# Antibody substitutions against UPF0235 protein Dester_0017

The target is UPF0235 protein Dester_0017 from Desulfurobacterium: MLQVKKKGEAIEIEVKVQPKASRNKIEKVEEGRLKIKVTVPPEGGKANQKIIELLSKALKVPKRDIDIVKGETSRIKVVRIEGVTLANLQEKLGVKVVKIS

The starting antibody Fv, numbered sequentially along each chain, is: VH: DVQLQESGPSLVKPSQTLSLTCSVTGDSVTRRSWSWIRKFPGNRLEYMGYVGVDGGAVYNPSLKSRISITRDTSKNQYYLDLNSVTTEDTATYYCANGGGKYWGQGTLVTVSA VL: DIVLTQSPATLSVTPGNSVSLSCRASQSISYHLHWYQQKSHESPRLLIKAATLLQSGIPSRFSGSGSGTDFTLSINSVETEDFGMYFCQQEDEDSKTFGGGTKLEIK

Modelled complex:
Amino acid sequence: MLQVKKKGEAIEIEVKVQPKASRNKIEKVEEGRLKIKVTVPPEGGKANQKIIELLSKALKVPKRDIDIVKGETSRIKVVRIEGVTLANLQEKLGVKVVKIS
Amino acid sequence: DVQLQESGPSLVKPSQTLSLTCSVTGDSVTRRSWSWIRKFPGNRLEYMGYVGVDGGAVYNPSLKSRISITRDTSKNQYYLDLNSVTTEDTATYYCANGGGKYWGQGTLVTVSA
Amino acid sequence: DIVLTQSPATLSVTPGNSVSLSCRASQSISYHLHWYQQKSHESPRLLIKAATLLQSGIPSRFSGSGSGTDFTLSINSVETEDFGMYFCQQEDEDSKTFGGGTKLEIK
């Protein structure tokens, strides 16, 4: 299940990045994290930009309402998202979610 | 782009309910969380609470017995009701989105006999 | 409630010099701290989200640092347009407490 933290009006999820994949895609949940494939190398701003683009399209949330708040240069990142509910996450990502805080 | 505008009375008598409206343009009131913040004389800011994307509200515990924040999706507005006001509730009231990027201009409400 | 203590209350600076504004939380709030600027007769303006994330349209002379209980807003080479009030706000609890503010004024 995707682990979710609620902080104020926003939610936080962990993302695990698989770089240098054949395509950019939101995958399944592994160990409480959302796995995301990107075609670019894991370091630098391009991977982070692609993650935000994929989440923005999937959740129908403007890019400016999605922030990577931790792990900017890491394969494991914390993403803050405004304007979504736990139900929205489940429906739009096709995953089961659990609130852990 | 998203714009917010506060409206309502500028003068309210003690013991009455303070009622303000925030009109939202450039986005749907259902797509974001929407909050109320007030600034007291002396430049102190207080977060009052918000209405979330699911329509549920969360309030600052210090106000919980007196405050209501609601929305009307057909009018694209959300509202503040603050009950049993005193002169200590005199402040400039702001509406804002939950992320704090967009703010109204603020409206001064004076609570006076 | 989480209390945010900002210091100094007033900071006088000559344009061109650099300054640091402090915000201290009464308990750990991790990175859940935002910084706002408010000039006279204006609404608050979000500068920094989540302790360190500079917002779009904010000049790069602004930066944020810190985590846990101690946070800093830094302004390199202050410009005349930077004078005004600065507030920190926590997002760790639903009270979303603001600090008392620091007034940045011309020396």

All structures and outcomes here are computed predictions, and none has been confirmed by experiment.

## CDR-H2

What happens when VH Tyr50Lys is made in the starting design?

The variant is predicted to bind much more weakly. Tyr50 lies against target Gly8 and Glu9 and hydrogen bonds to the Gly8 backbone. With lysine, the antibody has no reliable placement on the target, which suggests that a positive charge near Glu9 cannot replace the broad ring.

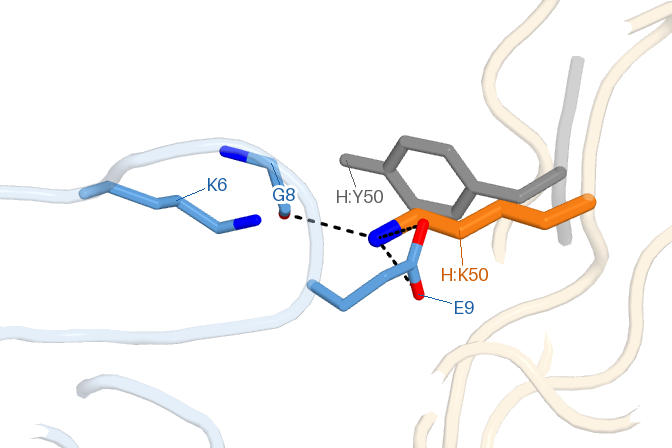
VH Tyr50Lys near target Lys6, Gly8 and Glu9, with the old side chain in gray, the new one in orange and target residues in blue. Dashes in these pictures mark polar contacts in a single prediction; the text counts only contacts that most of the models share.

How does VH Val53Thr fare?

It is a poorer predicted binder than the starting design. Valine rests on target Gly83 and Val84, while threonine keeps only Gly83. The two side chains are similar in shape, so replacing a methyl with a hydroxyl probably costs a useful nonpolar contact.

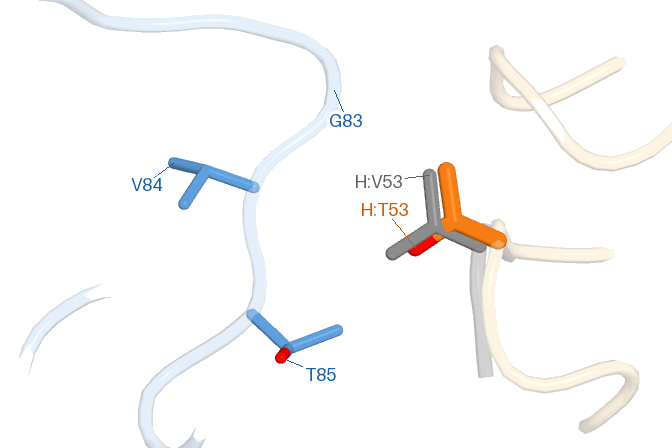
VH Val53Thr near target Gly83, Val84 and Thr85.

## CDR-L1 and CDR-H1

What does VL Ser30Asp do?

It is predicted to bind more tightly and becomes the best design so far. Serine has no lasting contact with the target, whereas aspartate just reaches target Lys70. The contact is faint, but attraction between the opposite charges is a plausible source of the gain.

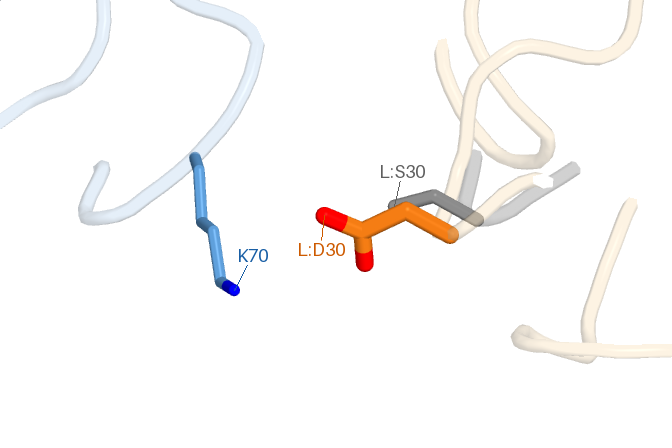
VL Ser30Asp beside target Lys70.

With VL Asp30 carried forward, what comes of VH Ser33Lys?

Predicted binding is far weaker. Serine sits against target Glu9, and the lysine variant yields no dependable model of the complex. VL Lys96 already forms a salt bridge with that glutamate, so another long, positive side chain may be hard to accommodate.

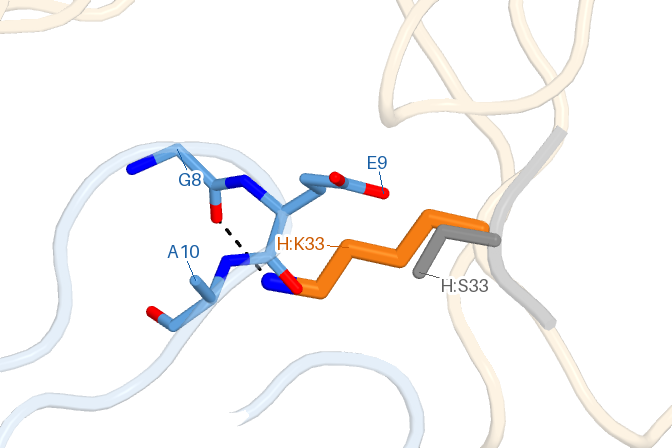
VH Ser33Lys near target Gly8, Glu9 and Ala10.

## CDR-H3 and the VL contact surface

What is the effect of VH Tyr102Gly?

Predicted binding is essentially unchanged, and the substitution is not kept. The tyrosine's hydrogen bond to target Arg64 disappears, and VL Lys96 no longer nestles against target Glu9. VH Lys101 gains a hydrogen bond to the Arg64 backbone, which may compensate.

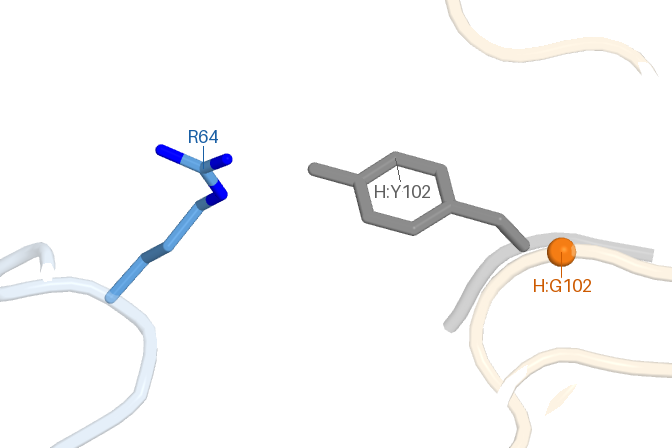
VH Tyr102Gly beside target Arg64.

How does the design respond to VL Tyr31Gly?

It becomes a much poorer predicted binder. This CDR-L1 tyrosine hydrogen bonds to target Glu12 and lies across Glu12, Val69 and Lys70, all on strands. Glycine offers no side chain, and the complex can no longer be modelled with confidence. The tyrosine appears to be an anchor.

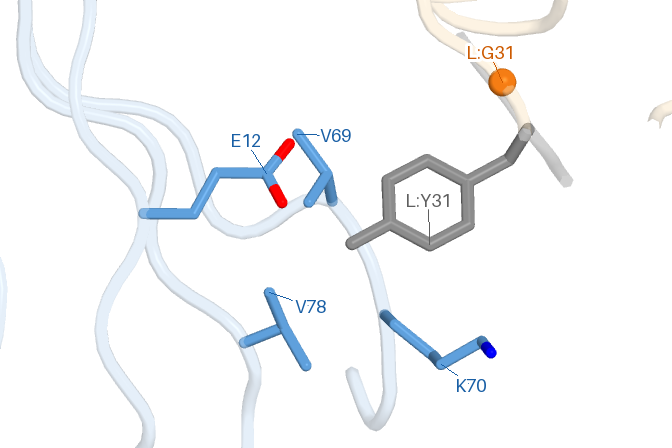
VL Tyr31Gly near target Glu12, Val69, Lys70 and Val78.

What about the framework substitution VL Lys49Thr?

This variant is predicted to bind far more weakly than the best design so far. Lysine forms salt bridges with target Asp67 and Glu82 and lies against target Arg80 despite their like charges. Threonine, short and neutral, holds none of these contacts, and the antibody shifts on the target. The lysine's reach and charge probably help fix the orientation.

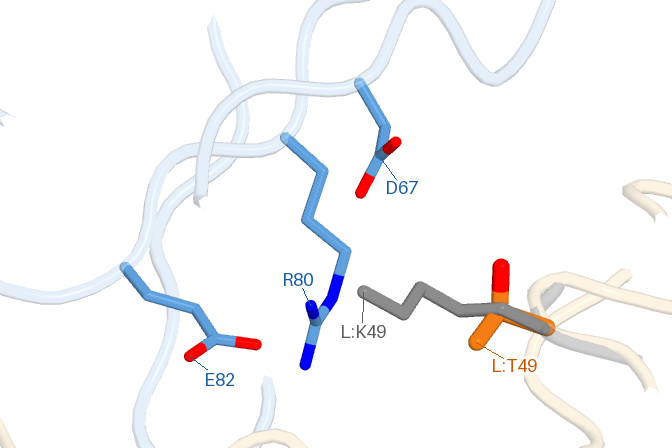
VL Lys49Thr near target Asp67, Arg80 and Glu82.

What follows from VH Gly99Asp in CDR-H3?

The result is a poorer predicted binder. Glycine only grazes target Glu82. Aspartate presses against it and also comes close to target Asp65, so repulsion among the negative charges likely outweighs the added contact.

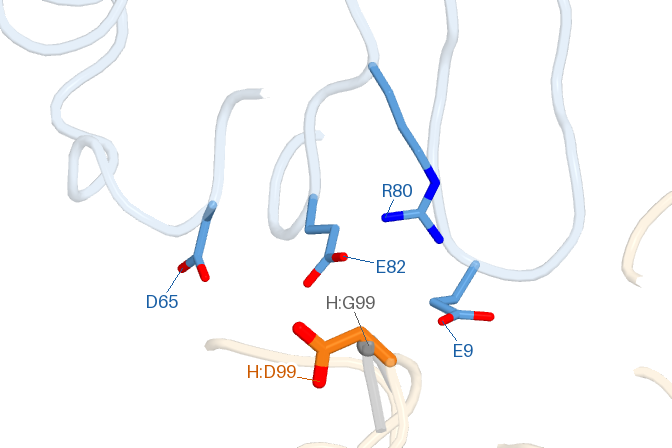
VH Gly99Asp near target Glu9, Asp65, Arg80 and Glu82.

And one position earlier, what does VH Gly98Ile do?

It is predicted to bind much more weakly. Where glycine scarcely meets target Glu9, isoleucine sits against both Gly8 and Glu9. Meanwhile VH Ser33 loses its contact with Glu9, VH Tyr47 its hydrogen bond to Glu9, and VH Tyr50 a hydrogen bond to target Lys6. The branched side chain seems to crowd this target loop away from its other partners.

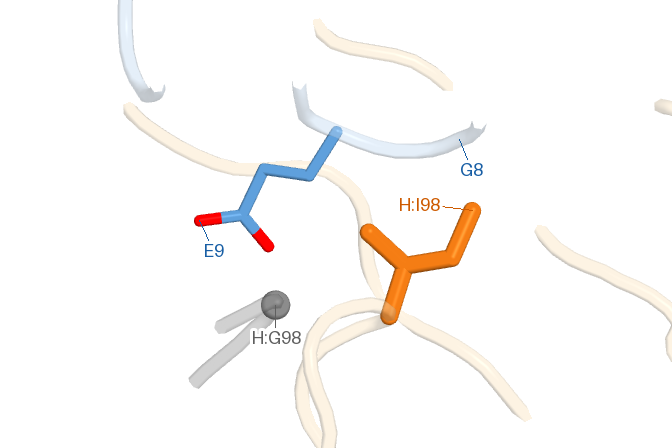
VH Gly98Ile beside target Gly8 and Glu9.

## The VL loops around target Gly8, Glu12 and Val69

How does VL His32Arg in CDR-L1 compare?

It is a better predicted binder and takes over as the best design so far. Histidine contacts target Lys7 and hydrogen bonds to target Glu12. Arginine keeps the Lys7 contact and makes a salt bridge with Glu12, which apparently outweighs the nearby positive charges of target Lys5 and Lys7.

Other contacts adjust too. VH Ser33 trades packing against target Glu9 for a hydrogen bond, and VL Glu91 gains one to the Glu9 backbone. VH Tyr50 lets go of target Gly8, and VH Tyr102 of target Arg64.

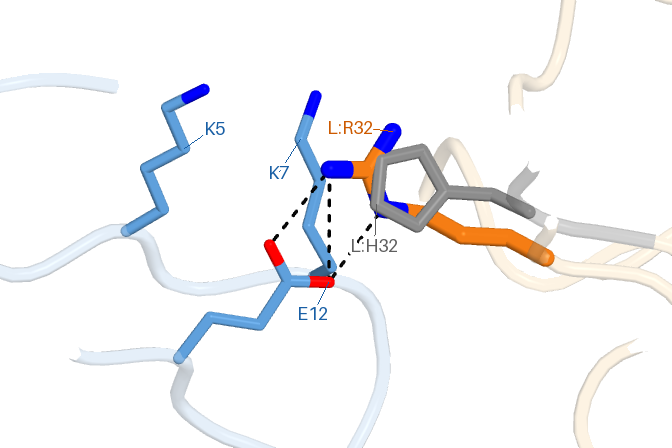
VL His32Arg near target Lys5, Lys7 and Glu12.

With VL Asp30 and Arg32 in place, what does VL Arg32Gln do?

Predicted binding falls sharply. Glutamine would relieve any repulsion from target Lys5 and Lys7, but it cannot form the salt bridge with target Glu12, and no trustworthy arrangement of the complex emerges. Since histidine is tolerated here, shape probably matters as well as charge.

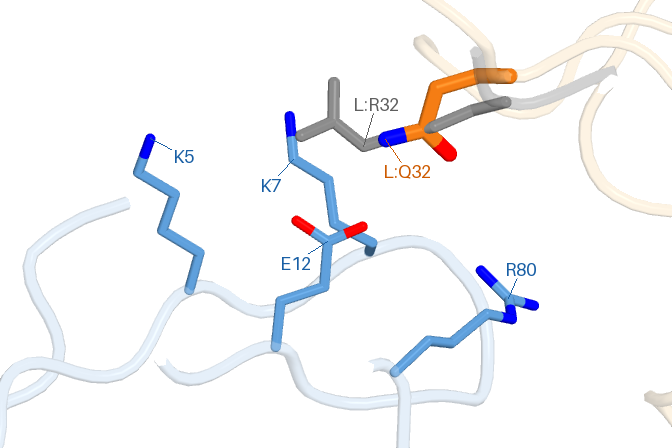
VL Arg32Gln near target Lys5, Lys7, Glu12 and Arg80.

What happens with VL Asp94Tyr in CDR-L3?

The variant is predicted to bind more weakly. Both side chains only brush target Gly8, so the ring adds little. VL Glu91 loses its contact with Gly8 and its hydrogen bond to the target Glu9 backbone, while VH Tyr102 regains its bond to target Arg64. The bulk may disturb the loop, though the contacts leave the cause unclear.

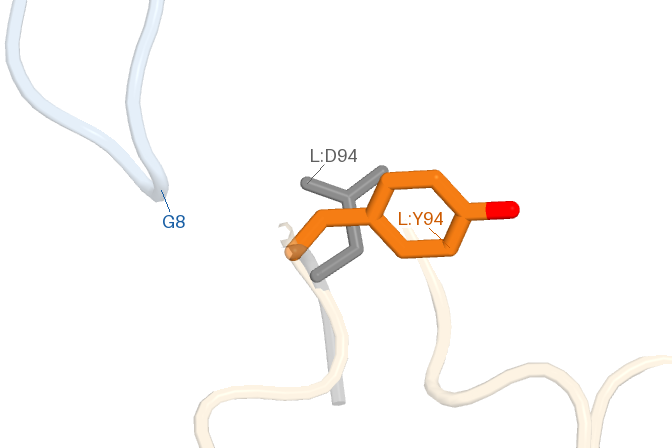
VL Asp94Tyr beside target Gly8.

How does VL Asp94Pro fare at the same position?

Its predicted binding is about level with the best design so far, which keeps aspartate. Proline makes no persistent target contact. VH Ser33 and VL Glu91 lose their hydrogen bonds to target Glu9, but Ser33 now rests on Glu9, VH Tyr50 on target Gly8 and Glu91 on target Lys7. Losing the charge at VL 94 therefore seems insufficient to explain the tyrosine result.

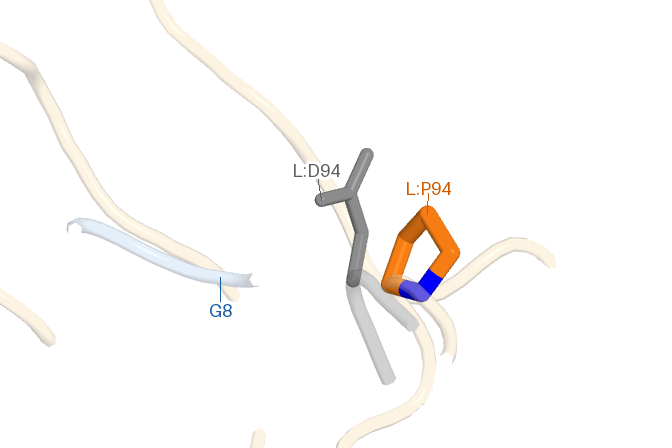
VL Asp94Pro beside target Gly8.

Back in CDR-L1, what is the effect of VL Tyr31Arg?

It gives a far poorer predicted binder. Arginine contacts target Val69, pairs with it backbone to backbone and forms a salt bridge with target Glu72, but it gives up the tyrosine's hold on Glu12 and Lys70. Contacts change in VH as well, where Ser33 and Tyr50 lose hydrogen bonds to target Glu9 and Lys6. Together with the glycine variant, this suggests that the tyrosine's particular fit matters more than a new charge pair.

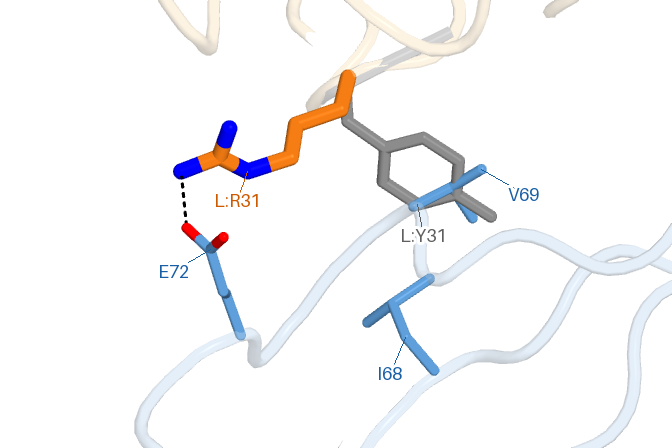
VL Tyr31Arg near target Ile68, Val69 and Glu72, with the old binder laid onto the new pose.

What does VL Leu53Ile in CDR-L2 change?

It makes no appreciable difference to predicted binding, and leucine stays. Either side chain lies against target Asp67, with some reshuffling of contacts around target Gly8 and Glu9. The position appears to accept both nonpolar shapes.

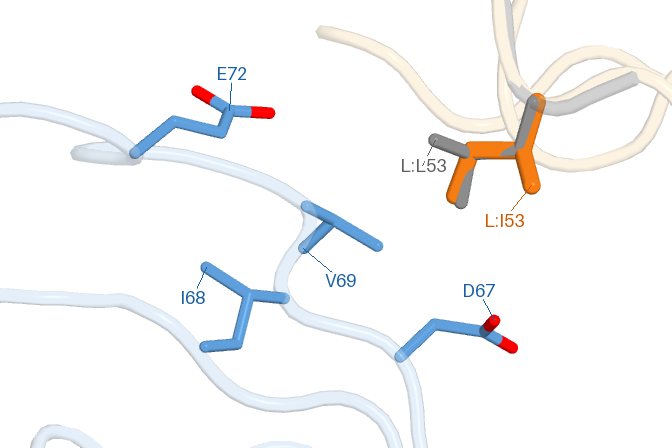
VL Leu53Ile near target Asp67, Ile68, Val69 and Glu72.

What comes of VL Arg32Tyr?

This variant is predicted to bind much more weakly. Tyrosine still contacts target Lys7 and hydrogen bonds to target Glu12, but the Glu12 salt bridge is gone, as is the one that VL Asp30 by now forms with target Lys70. Histidine is tolerated with a similar hydrogen bond, so the larger ring may fit poorly in addition to lacking the charge.

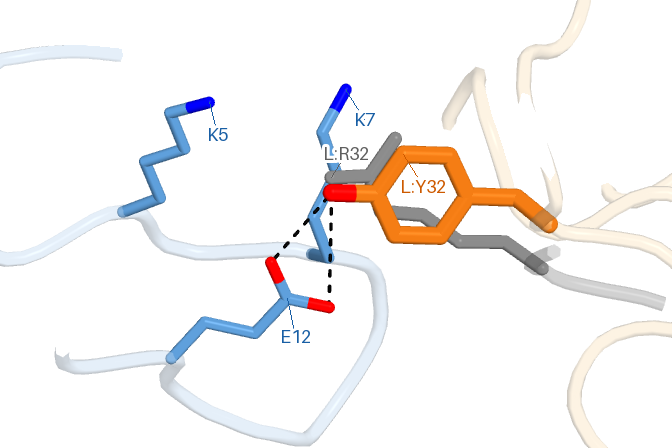
VL Arg32Tyr near target Lys5, Lys7 and Glu12.

## CDR-H1 beside target Glu9

How does the design respond to VH Ser33His?

It is predicted to bind more tightly, making it the best design so far. Histidine gives up serine's hydrogen bond to target Glu9 and lies against both Glu9 and target Gly83. VL Lys49 also gains contact with target Arg80, and VL Asp94 forms a salt bridge with target Lys6. A compact, largely neutral ring may bridge these target loops in a way that lysine cannot.

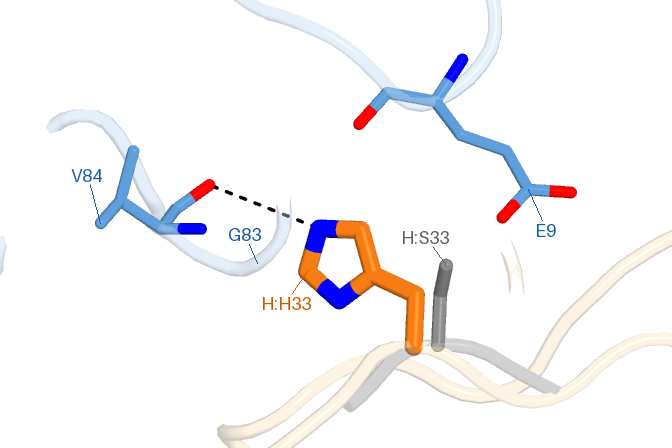
VH Ser33His near target Glu9, Gly83 and Val84.

## The whole interface

The best design overall combines VH Ser33His with VL Ser30Asp/His32Arg. It has a confidently modelled interface and is predicted to bind much more tightly than the starting design.

Its sequence is: VH: DVQLQESGPSLVKPSQTLSLTCSVTGDSVTRRHWSWIRKFPGNRLEYMGYVGVDGGAVYNPSLKSRISITRDTSKNQYYLDLNSVTTEDTATYYCANGGGKYWGQGTLVTVSA VL: DIVLTQSPATLSVTPGNSVSLSCRASQSIDYRLHWYQQKSHESPRLLIKAATLLQSGIPSRFSGSGSGTDFTLSINSVETEDFGMYFCQQEDEDSKTFGGGTKLEIK

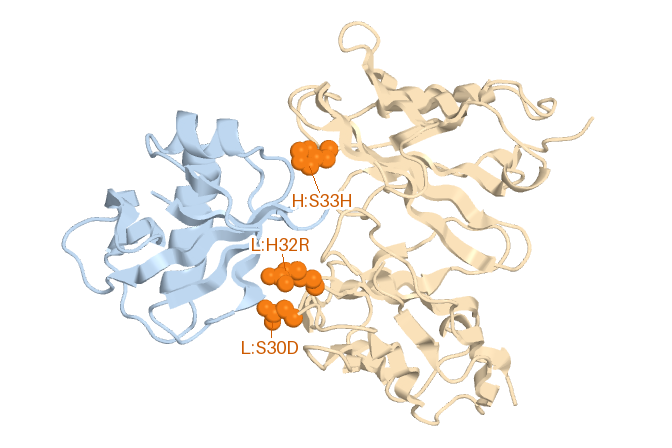
The whole final complex, with the target in pale blue, the binder in pale orange and the side chains that differ from the start as orange spheres.

What does this target want from a binder?

Along the target's strands, the predictions favor tyrosine at VL 31 to cover Glu12, Val69 and Lys70, flanked by VL Arg32 pairing with Glu12 and VL Asp30 pairing with Lys70. They also favor the long, positive side chain of VL Lys49 between target Asp67 and Glu82.

Around target Gly8 and Glu9, they favor rings at VH 33 and VH 50, histidine and tyrosine respectively, with glycine at VH 98 leaving room. VH 53 does better with nonpolar valine than with threonine. VH Arg32 and Tyr47 and VL Glu91, Asp92 and Lys96 supply further polar contacts, although their importance is untested. VH 102, VL 53 and VL 94 each tolerate at least one alternative.

The predictions argue against lysine at VH 33 or 50, bulk at VH 98, an acid at VH 99, glycine or arginine at VL 31, glutamine or tyrosine at VL 32, threonine at VL 49 and tyrosine at VL 94. An opposite charge on the target is not enough by itself: the favored side chains reach their partners while leaving the main anchoring contacts in place.